We start with a 76-residue minibinder and its target, a CASTOR ACT domain-containing protein from Spizellomycetales.

Here is the target, possibly one domain of the full protein: MSAQSLTLVLYPTPLSVHRLPPTGDNIRAVTPFLAPTTLMNSLTITSSELSLIVPSPTILPNLPDLKTEAGWRAFQVAGTLDFALVGILASITAPLKEAGVSVFCISTFDTDWILVKEDTVEEARRVWQNVGFNVLDHFYPQEVSCR

And here is the starting design: GRRFKSPESLRLAIARAEEYRAYLRAKVAAGAGLPEPRTFLMPDGSEREFSGKDAYAQVVREVDKELRELRRELAQ

A model of the two together, with the target as the first chain:
């Protein structure tokens, strides 16, 4: 078994990345769209922005200063990443940077998520396969409550 | 242990499988195929390859099979 081989799993639903001012009104306005039936969504709030990732078909209210980047597809790094591991994200993203593929990354407690634009999905797949990663398509999202 | 610890988690799995099936059915309706083989991560953890013009229809049938099993479990 290759010690450097990772597995990436492509999720089928396109995602949009949205930006809003980080106000309480905006948080309340977007919270209903974080339904657990979605394949993947994310909310990050800093002092300067509210960054929201939801499926692209989601219709948000007409909120002031909303900015949207549509057409992202998500790859999940399979398994649970140990916080003590080093260089995992760099080993995933460096080949994409060398190929000129733009990325949007989200690290969670369990693992990393790598978003790429729809028209670069097949190039990302090829790039990762060339460096020895296993790249799979997700049959369907399945969440097991035991972890 | 059990695949699902509660009826709520089982309902969520069903809803997610139904969303995925809708996505696949749209691919089938559009006449999309897989001219190069694609490897899928299946619910049992196995990897399975699909290819050809009927590939998405084949995946739909596998999702339907999984949905029948999940719904049967929920009814118990």

The binder's first strand pairs with the target's backbone at Asp137 and Phe139, while its two helices gather around target Phe139 and Tyr140. As we go, residues belong to the binder unless I assign them to the target. Every structure and outcome here is a computer prediction, and none has been confirmed by experiment. Each variant is made from the best design so far, the working design, and compared with it.

## Variant 1: R38K and L41K

Both substitutions are on the first strand. Arg38 forms salt bridges with target Glu122 and Asp137, close to the target's positive Arg125. Leu41 pairs with the target's backbone and rests against its Val9 and Leu136.

The variant scores below the working design and cannot be placed reliably on the target. Putting a charge into leucine's hydrophobic setting may be costly, though either lysine could be responsible.

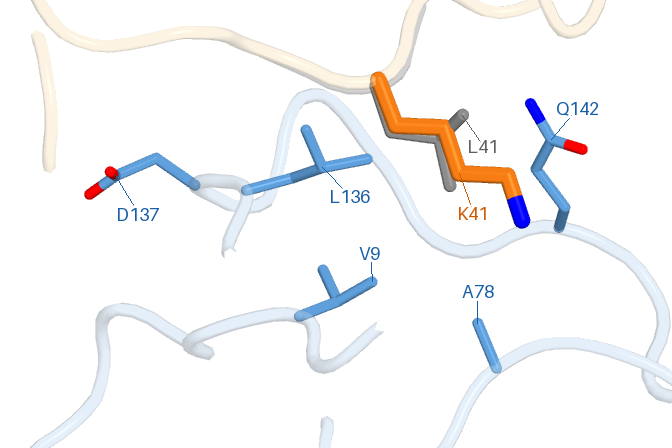
L41K, with the old side chain in gray, the new one in orange, and target residues including Val9 and Leu136 in blue. The close-ups each come from a single predicted structure, whose polar contacts are dashed; the text follows the consensus of the predictions, so the two can differ.

## Variant 2: Y20F and E66I

Tyr20, on the first helix, touches target Pro12, Phe139 and Tyr140 and hydrogen-bonds to the target's backbone. Glu66, on the second, hydrogen-bonds to target Tyr140.

This pair underperforms in silico, leaving the binder's position uncertain. Neither new side chain can form those hydrogen bonds, which may explain the loss.

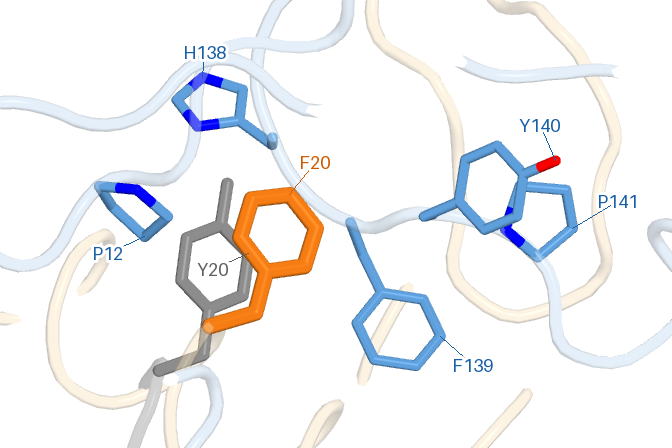
Y20F beside target Pro12, Phe139 and Tyr140.

## Variant 3: R16Y and E47V

From the first helix, Arg16 hydrogen-bonds to the backbone of target Pro36 and contacts target Thr37 and Pro141. Glu47, on the second strand, hydrogen-bonds to target Asn134 and touches target Leu136.

The result scores below the working design, without a dependable pose. Again I suspect lost polar contacts, since valine cannot replace glutamate's hydrogen bond.

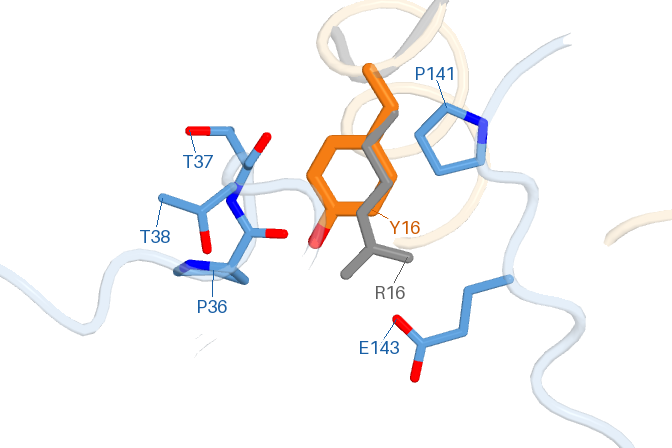
R16Y laid onto the earlier pose, near target Pro36, Thr37 and Pro141.

## Variant 4: R2F and P43I

Now we turn to the loops. Arg2 has no lasting contact, while Pro43 nestles against target Phe139 and Tyr140.

In silico, the variant underperforms, and its placement is unclear. Proline's rigid ring may help shape the loop around those aromatic side chains.

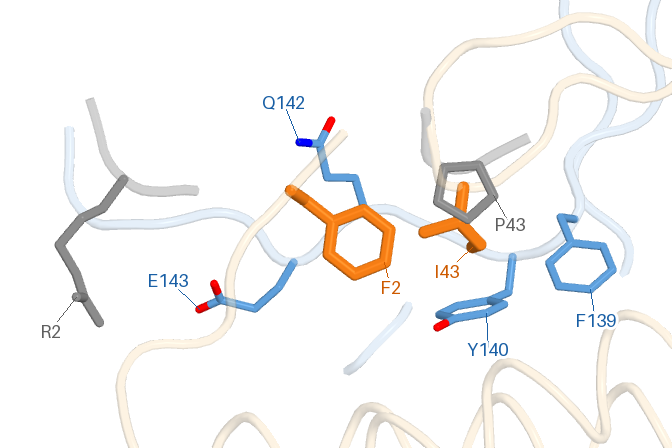
P43I and R2F, with target Phe139, Tyr140, Gln142 and Glu143.

## Variant 5: K5A and T39M

Lys5, in a loop, only grazes target Ser145. Thr39, on the first strand, lies against target Leu136 and pairs with the backbone of target Asp137.

This variant scores about level with the working design, so it is not kept. Ala5 has no steady partner, and Met39 preserves threonine's contacts, probably because backbone pairing can accommodate either side chain.

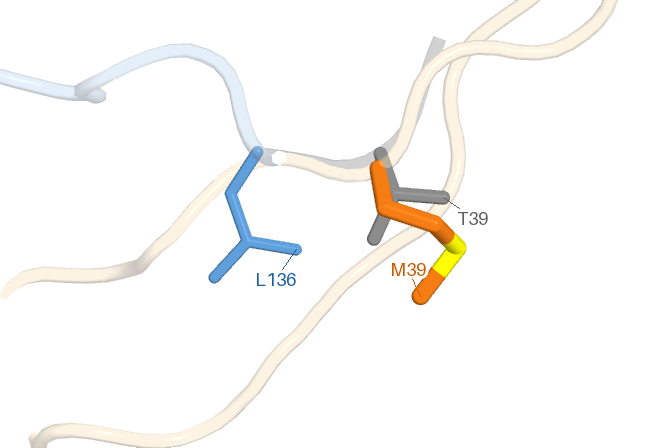
T39M next to target Leu136.

## Variant 6: R38D and E62Q

We return to Arg38 and its salt bridges, together with Glu62, which leans on target Phe139 from the second helix.

The pair scores far below the working design and yields no trustworthy pose. Aspartate would face the target's negative Glu122 and Asp137, so repulsion is plausible, although Gln62 may contribute.

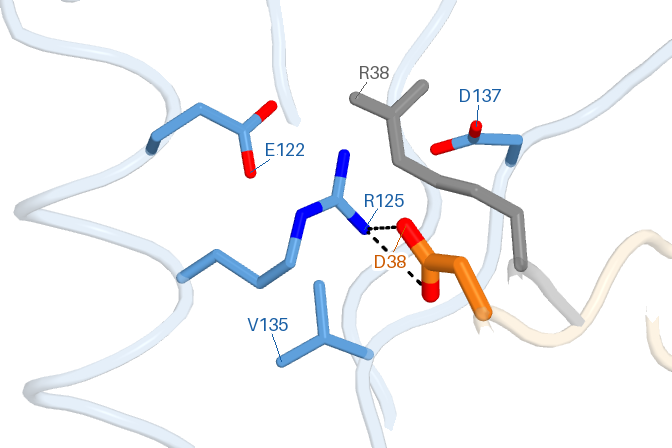
R38D among target Glu122, Arg125 and Asp137.

## Variant 7: R16L and T39F

Here Arg16, bonded to the backbone of target Pro36, and Thr39, against target Leu136, both become hydrophobic.

The variant underperforms in silico, with no reliable arrangement to inspect. Leucine cannot supply arginine's hydrogen bond, and a rigid phenyl ring may fit less easily at position 39 than flexible methionine does.

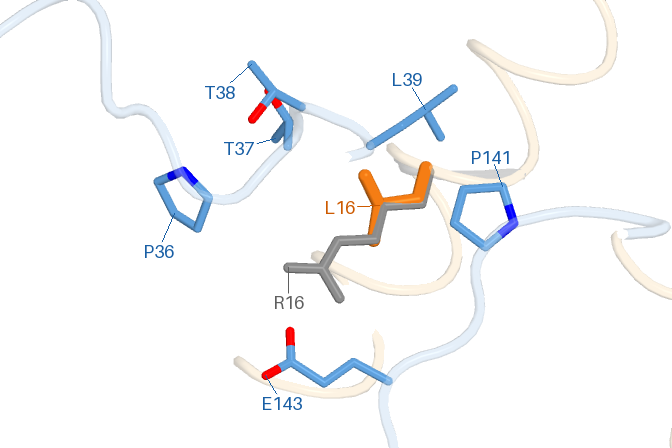
R16L superimposed on the earlier pose, near target Pro36, Thr37 and Pro141.

## Variant 8: G33P and L41V

Gly33 sits in a loop with no regular target contact. Leu41 covers target Val9 and Leu136.

This combination underperforms badly in silico, and its pose is unresolved. Valine may be too short for the hydrophobic patch, or proline may distort the loop leading into the strand.

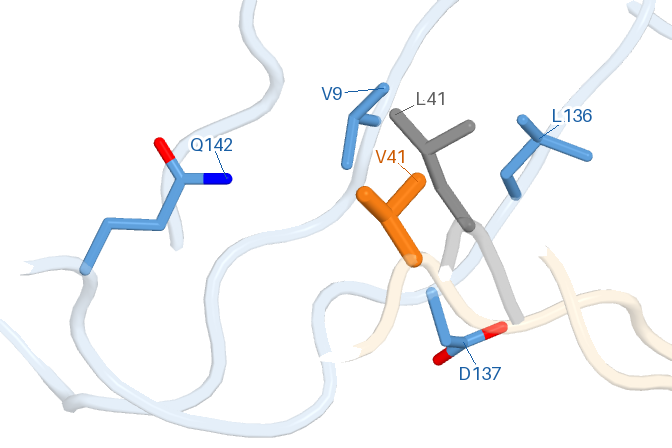
L41V facing target Val9 and Leu136.

## Variant 9: R38H and R48K

Recall that Arg38 meets mixed charges: target Glu122, Asp137 and Arg125. Arg48, on the second strand, has no steady partner.

The variant outperforms the working design in silico, and both substitutions carry forward. His38 hydrogen-bonds to both acidic residues and still touches target Arg125. Elsewhere, Phe4 meets target Glu143 and Tyr23 bonds to target Arg73, while Leu41 leaves target Val9 and Tyr20 loses its bond to target Phe139. A mostly neutral histidine may keep polar contacts while easing repulsion, though its effect is not isolated.

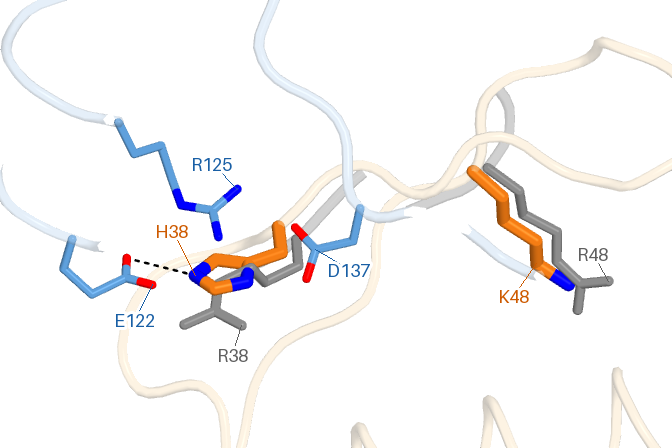
R38H and R48K, with target Glu122, Arg125 and Asp137.

## Variant 10: R3I and F40K

Arg3 is a loop residue without a persistent contact, and Phe40, on the first strand, lies against target Asp137.

The variant scores far below the new working design and has no credible pose. Lysine might seem a natural partner for aspartate, but the aromatic ring may matter more for packing or supporting the strand.

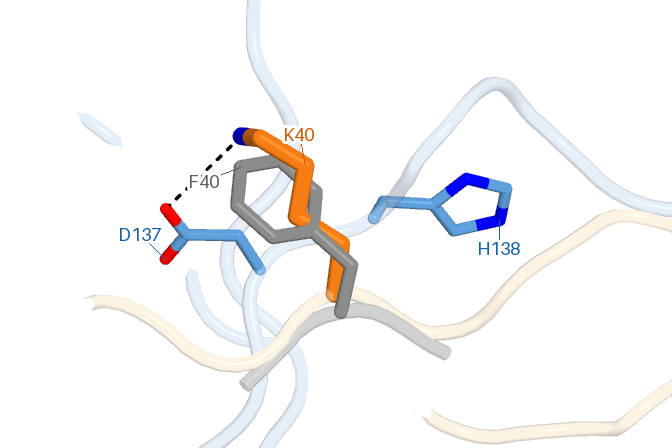
F40K beside target Asp137 and His138.

## Variant 11: H38V and L41V

His38 hydrogen-bonds to target Glu122 and Asp137, and Leu41 rests on target Leu136.

With two valines, the design underperforms heavily in silico and cannot be positioned with confidence. Valine offers no side-chain hydrogen bonds, and a second setback involving L41V suggests that leucine's reach matters too.

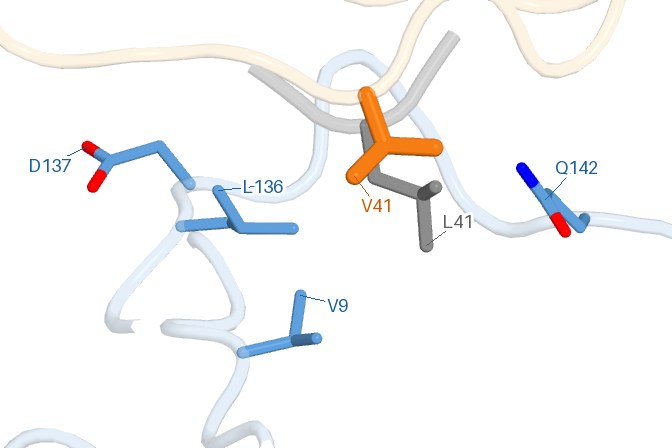
L41V near target Val9, Leu136 and Asp137.

## Variant 12: R16M and H38R

Arg16 currently bonds to the backbone of target Pro36 and touches target Leu39 and Pro141. His38, beside the target's acidic pair, reverts to arginine.

The outcome is a score far below the working design, with an uncertain pose. Renewed repulsion from target Arg125 could contribute, as could losing a polar side chain at position 16.

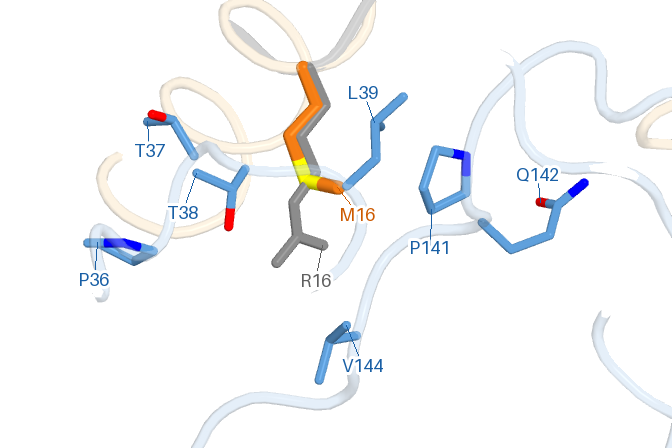
R16M overlaid on the earlier pose, near target Pro36, Leu39 and Pro141.

## Variant 13: R16V and V59R

Arg16, with those same contacts, now changes alongside Val59, which meets target Phe139 from the second helix.

In silico, this underperforms by a wide margin. Val16 touches target Leu39, Tyr140 and Pro141 but lacks the hydrogen bond, and Arg59 still reaches target Phe139. Tyr20 loses its contact with target Tyr140 and a bond to the backbone of target His138. A bulky, charged residue at position 59 may disturb this aromatic cluster.

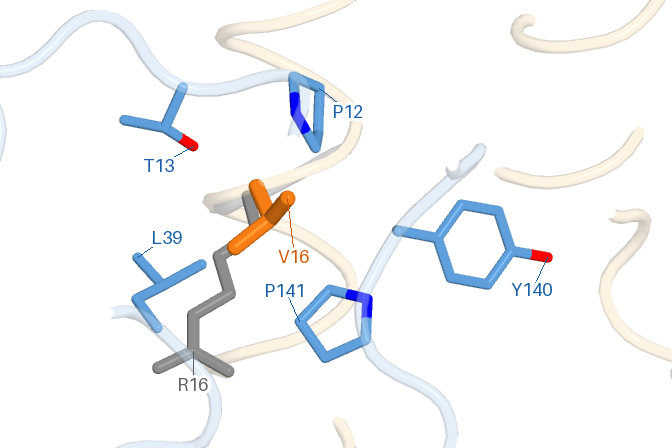
R16V near target Leu39, Tyr140 and Pro141, with the old binder laid onto the new pose.

## Variant 14: S9T and A75R

Ser9, on the first helix, hydrogen-bonds to target Glu143. Ala75, at the end of the second, has no stable contact.

The variant scores above the working design, so we keep both substitutions. Yet Thr9 merely brushes target Glu143, and Arg75 finds no partner. Lys27 no longer sits near the target's like-charged Arg73, but that also happens in the previous variant. The contacts don't really explain this gain.

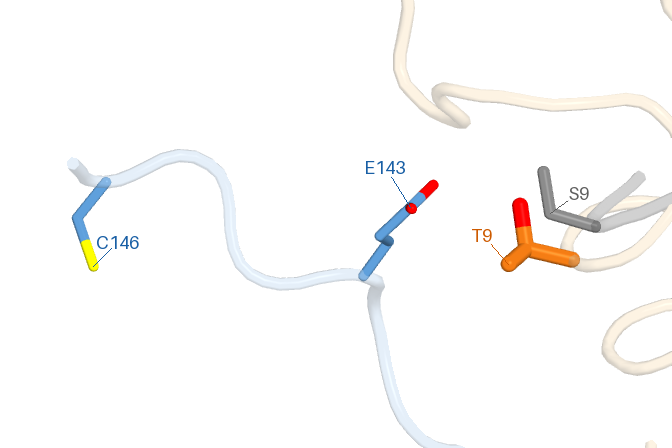
S9T with target Glu143 and Cys146.

## Variant 15: F4D and K5I

In the opening loop, Phe4 and Lys5 both touch target Glu143, and Lys5 also makes a backbone hydrogen bond with it.

The pair underperforms in silico. Asp4 has no lasting contact, Ile5 moves to target Val144, and Glu66 loses target Phe139. Replacing a ring with a negative charge near a glutamate may loosen this loop's hold.

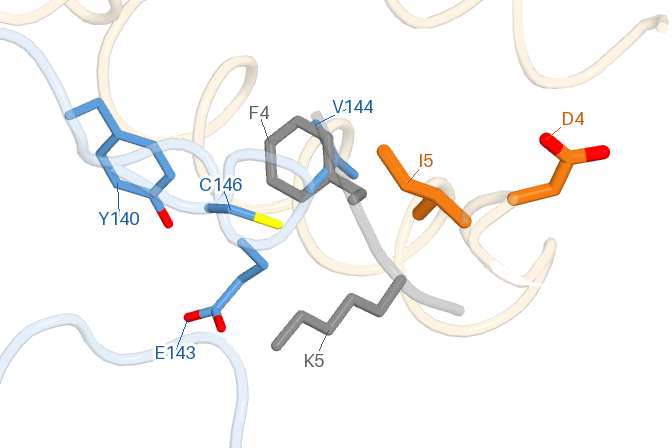
K5I and F4D around target Glu143 and Val144.

## Variant 16: R16Q and F40Y

Arg16 still bonds to the backbone of target Pro36, and Phe40 sits against target Asp137.

This variant outperforms in silico and becomes the working design. Gln16 trades that bond for packing against target Tyr140, while Tyr40 keeps its predecessor's contact. Phe4 gains target Val144, and Glu66 gains target Pro141. Leu41 switches a backbone hydrogen bond from target Phe139 to target Gln142, and His38 loses its bond to target Asp137. A better fit along the target's tail may be the reason, but I cannot credit either substitution alone.

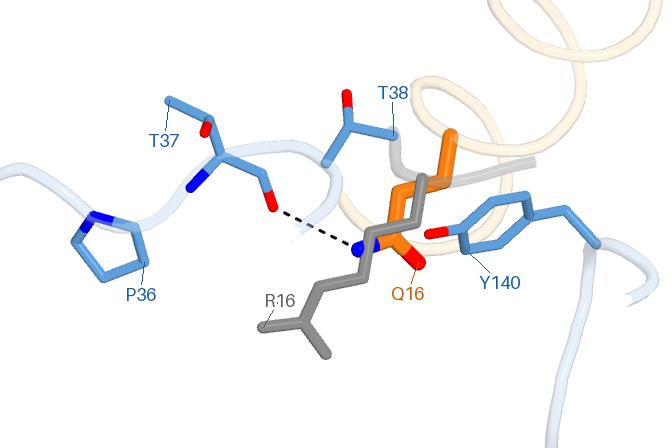
R16Q with target Pro36, Thr37, Thr38 and Tyr140.

## Variant 17: A13S and A17E

On the first helix, Ala13 lightly touches target Pro141, and Ala17 tucks against target Tyr140 and Pro141.

The variant scores far below the working design. The binder shifts, Ser13 has no steady contact, Glu17 retains only target Tyr140, and Phe4 loses target Glu143 and Val144. There is probably too little room at position 17 for a long, charged side chain.

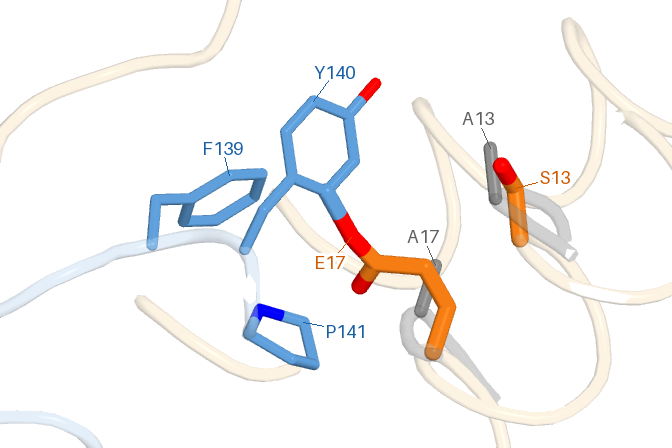
A17E and A13S beside target Phe139, Tyr140 and Pro141.

## Variant 18: F4T and L12E

Phe4 lies across target Glu143 and Val144, while Leu12, on the first helix, just reaches target Thr37.

Together, the substitutions underperform sharply in silico. Glu12 settles against target Thr37, but Thr4 has no firm contact, and Glu47 loses its bond to target Asn134. Leu41 switches back from target Gln142 to target Phe139. As with F4D, removing the ring may release the target's tail.

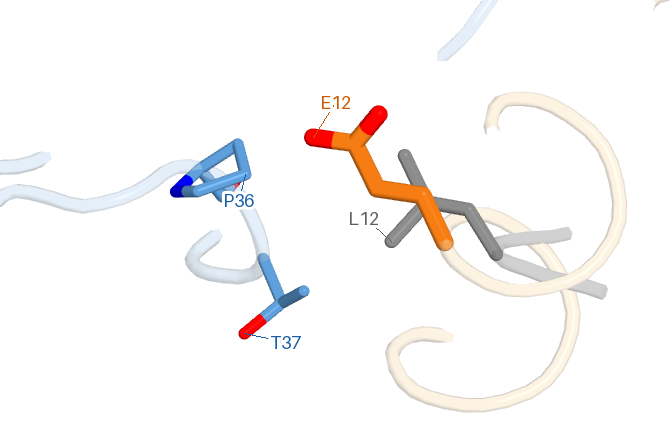
L12E next to target Pro36 and Thr37.

## Variant 19: A13K and Q16E

Ala13 skims target Pro141, and one helical turn away Gln16 rests on target Tyr140.

This charged pair scores far below the working design. The pose moves, bringing Lys13 to target Thr38 and Glu16 to target Pro141, while Tyr20 loses its bond to target His138 and its contact with target Tyr140. The new charges may draw the helix away from its earlier packing.

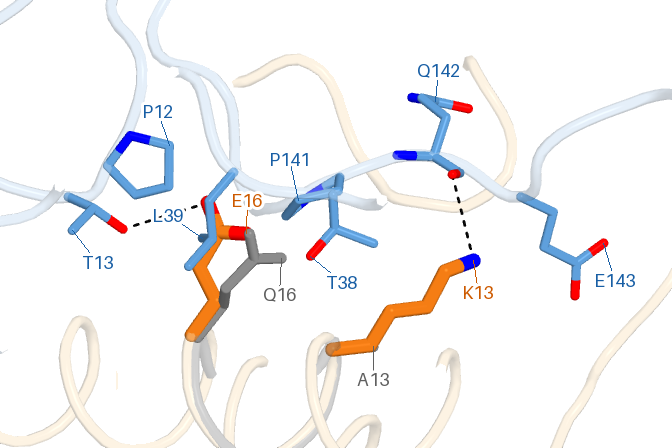
Q16E and A13K near target Thr38 and Pro141, with the old binder laid onto the new pose.

## What this target asks of a binder

The best design overall is variant 16, which carries S9T, R16Q, R38H, F40Y, R48K and A75R. It scores far above the starting design, and its interface is predicted with confidence.

Here is its sequence: GRRFKSPETLRLAIAQAEEYRAYLRAKVAAGAGLPEPHTYLMPDGSEKEFSGKDAYAQVVREVDKELRELRRELRQ

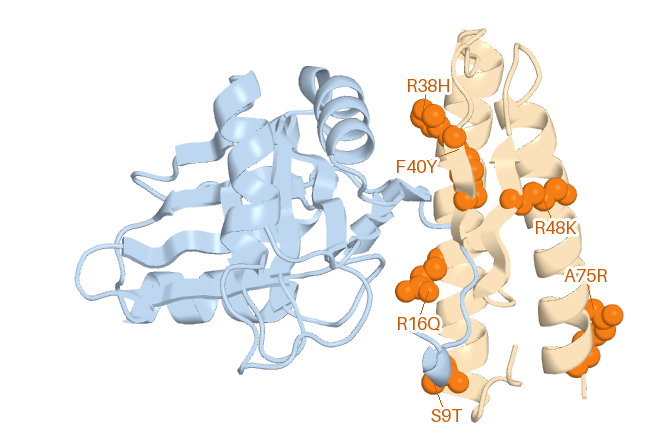
The final complex, with the target in pale blue, the binder in pale orange, and side chains that differ from the start as orange spheres.

Because substitutions come in pairs, the lessons for single positions are inferences. The predictions favor a strand that pairs with the backbone of target Asp137 through positions 39 and 41. Along it, they prefer histidine at 38 beside target Glu122 and Arg125, an aromatic ring at 40, and leucine at 41 against target Leu136. Position 39 appears to accept threonine or methionine, and nearby Glu47 supplies a hydrogen bond to target Asn134.

They also favor enclosing target Phe139 with Tyr20, Met42, Pro43, Val59, Glu62, Val63 and Glu66. Against target Tyr140, neutral, polar Gln16 and small Ala17 fare best, while Phe4 covers target Glu143 and Val144.

The predictions argue against shortening or charging Leu41, placing an acid at 38, putting hydrophobic or acidic residues at 16, removing the ring at 4, and introducing charge at 17, 40 or 59.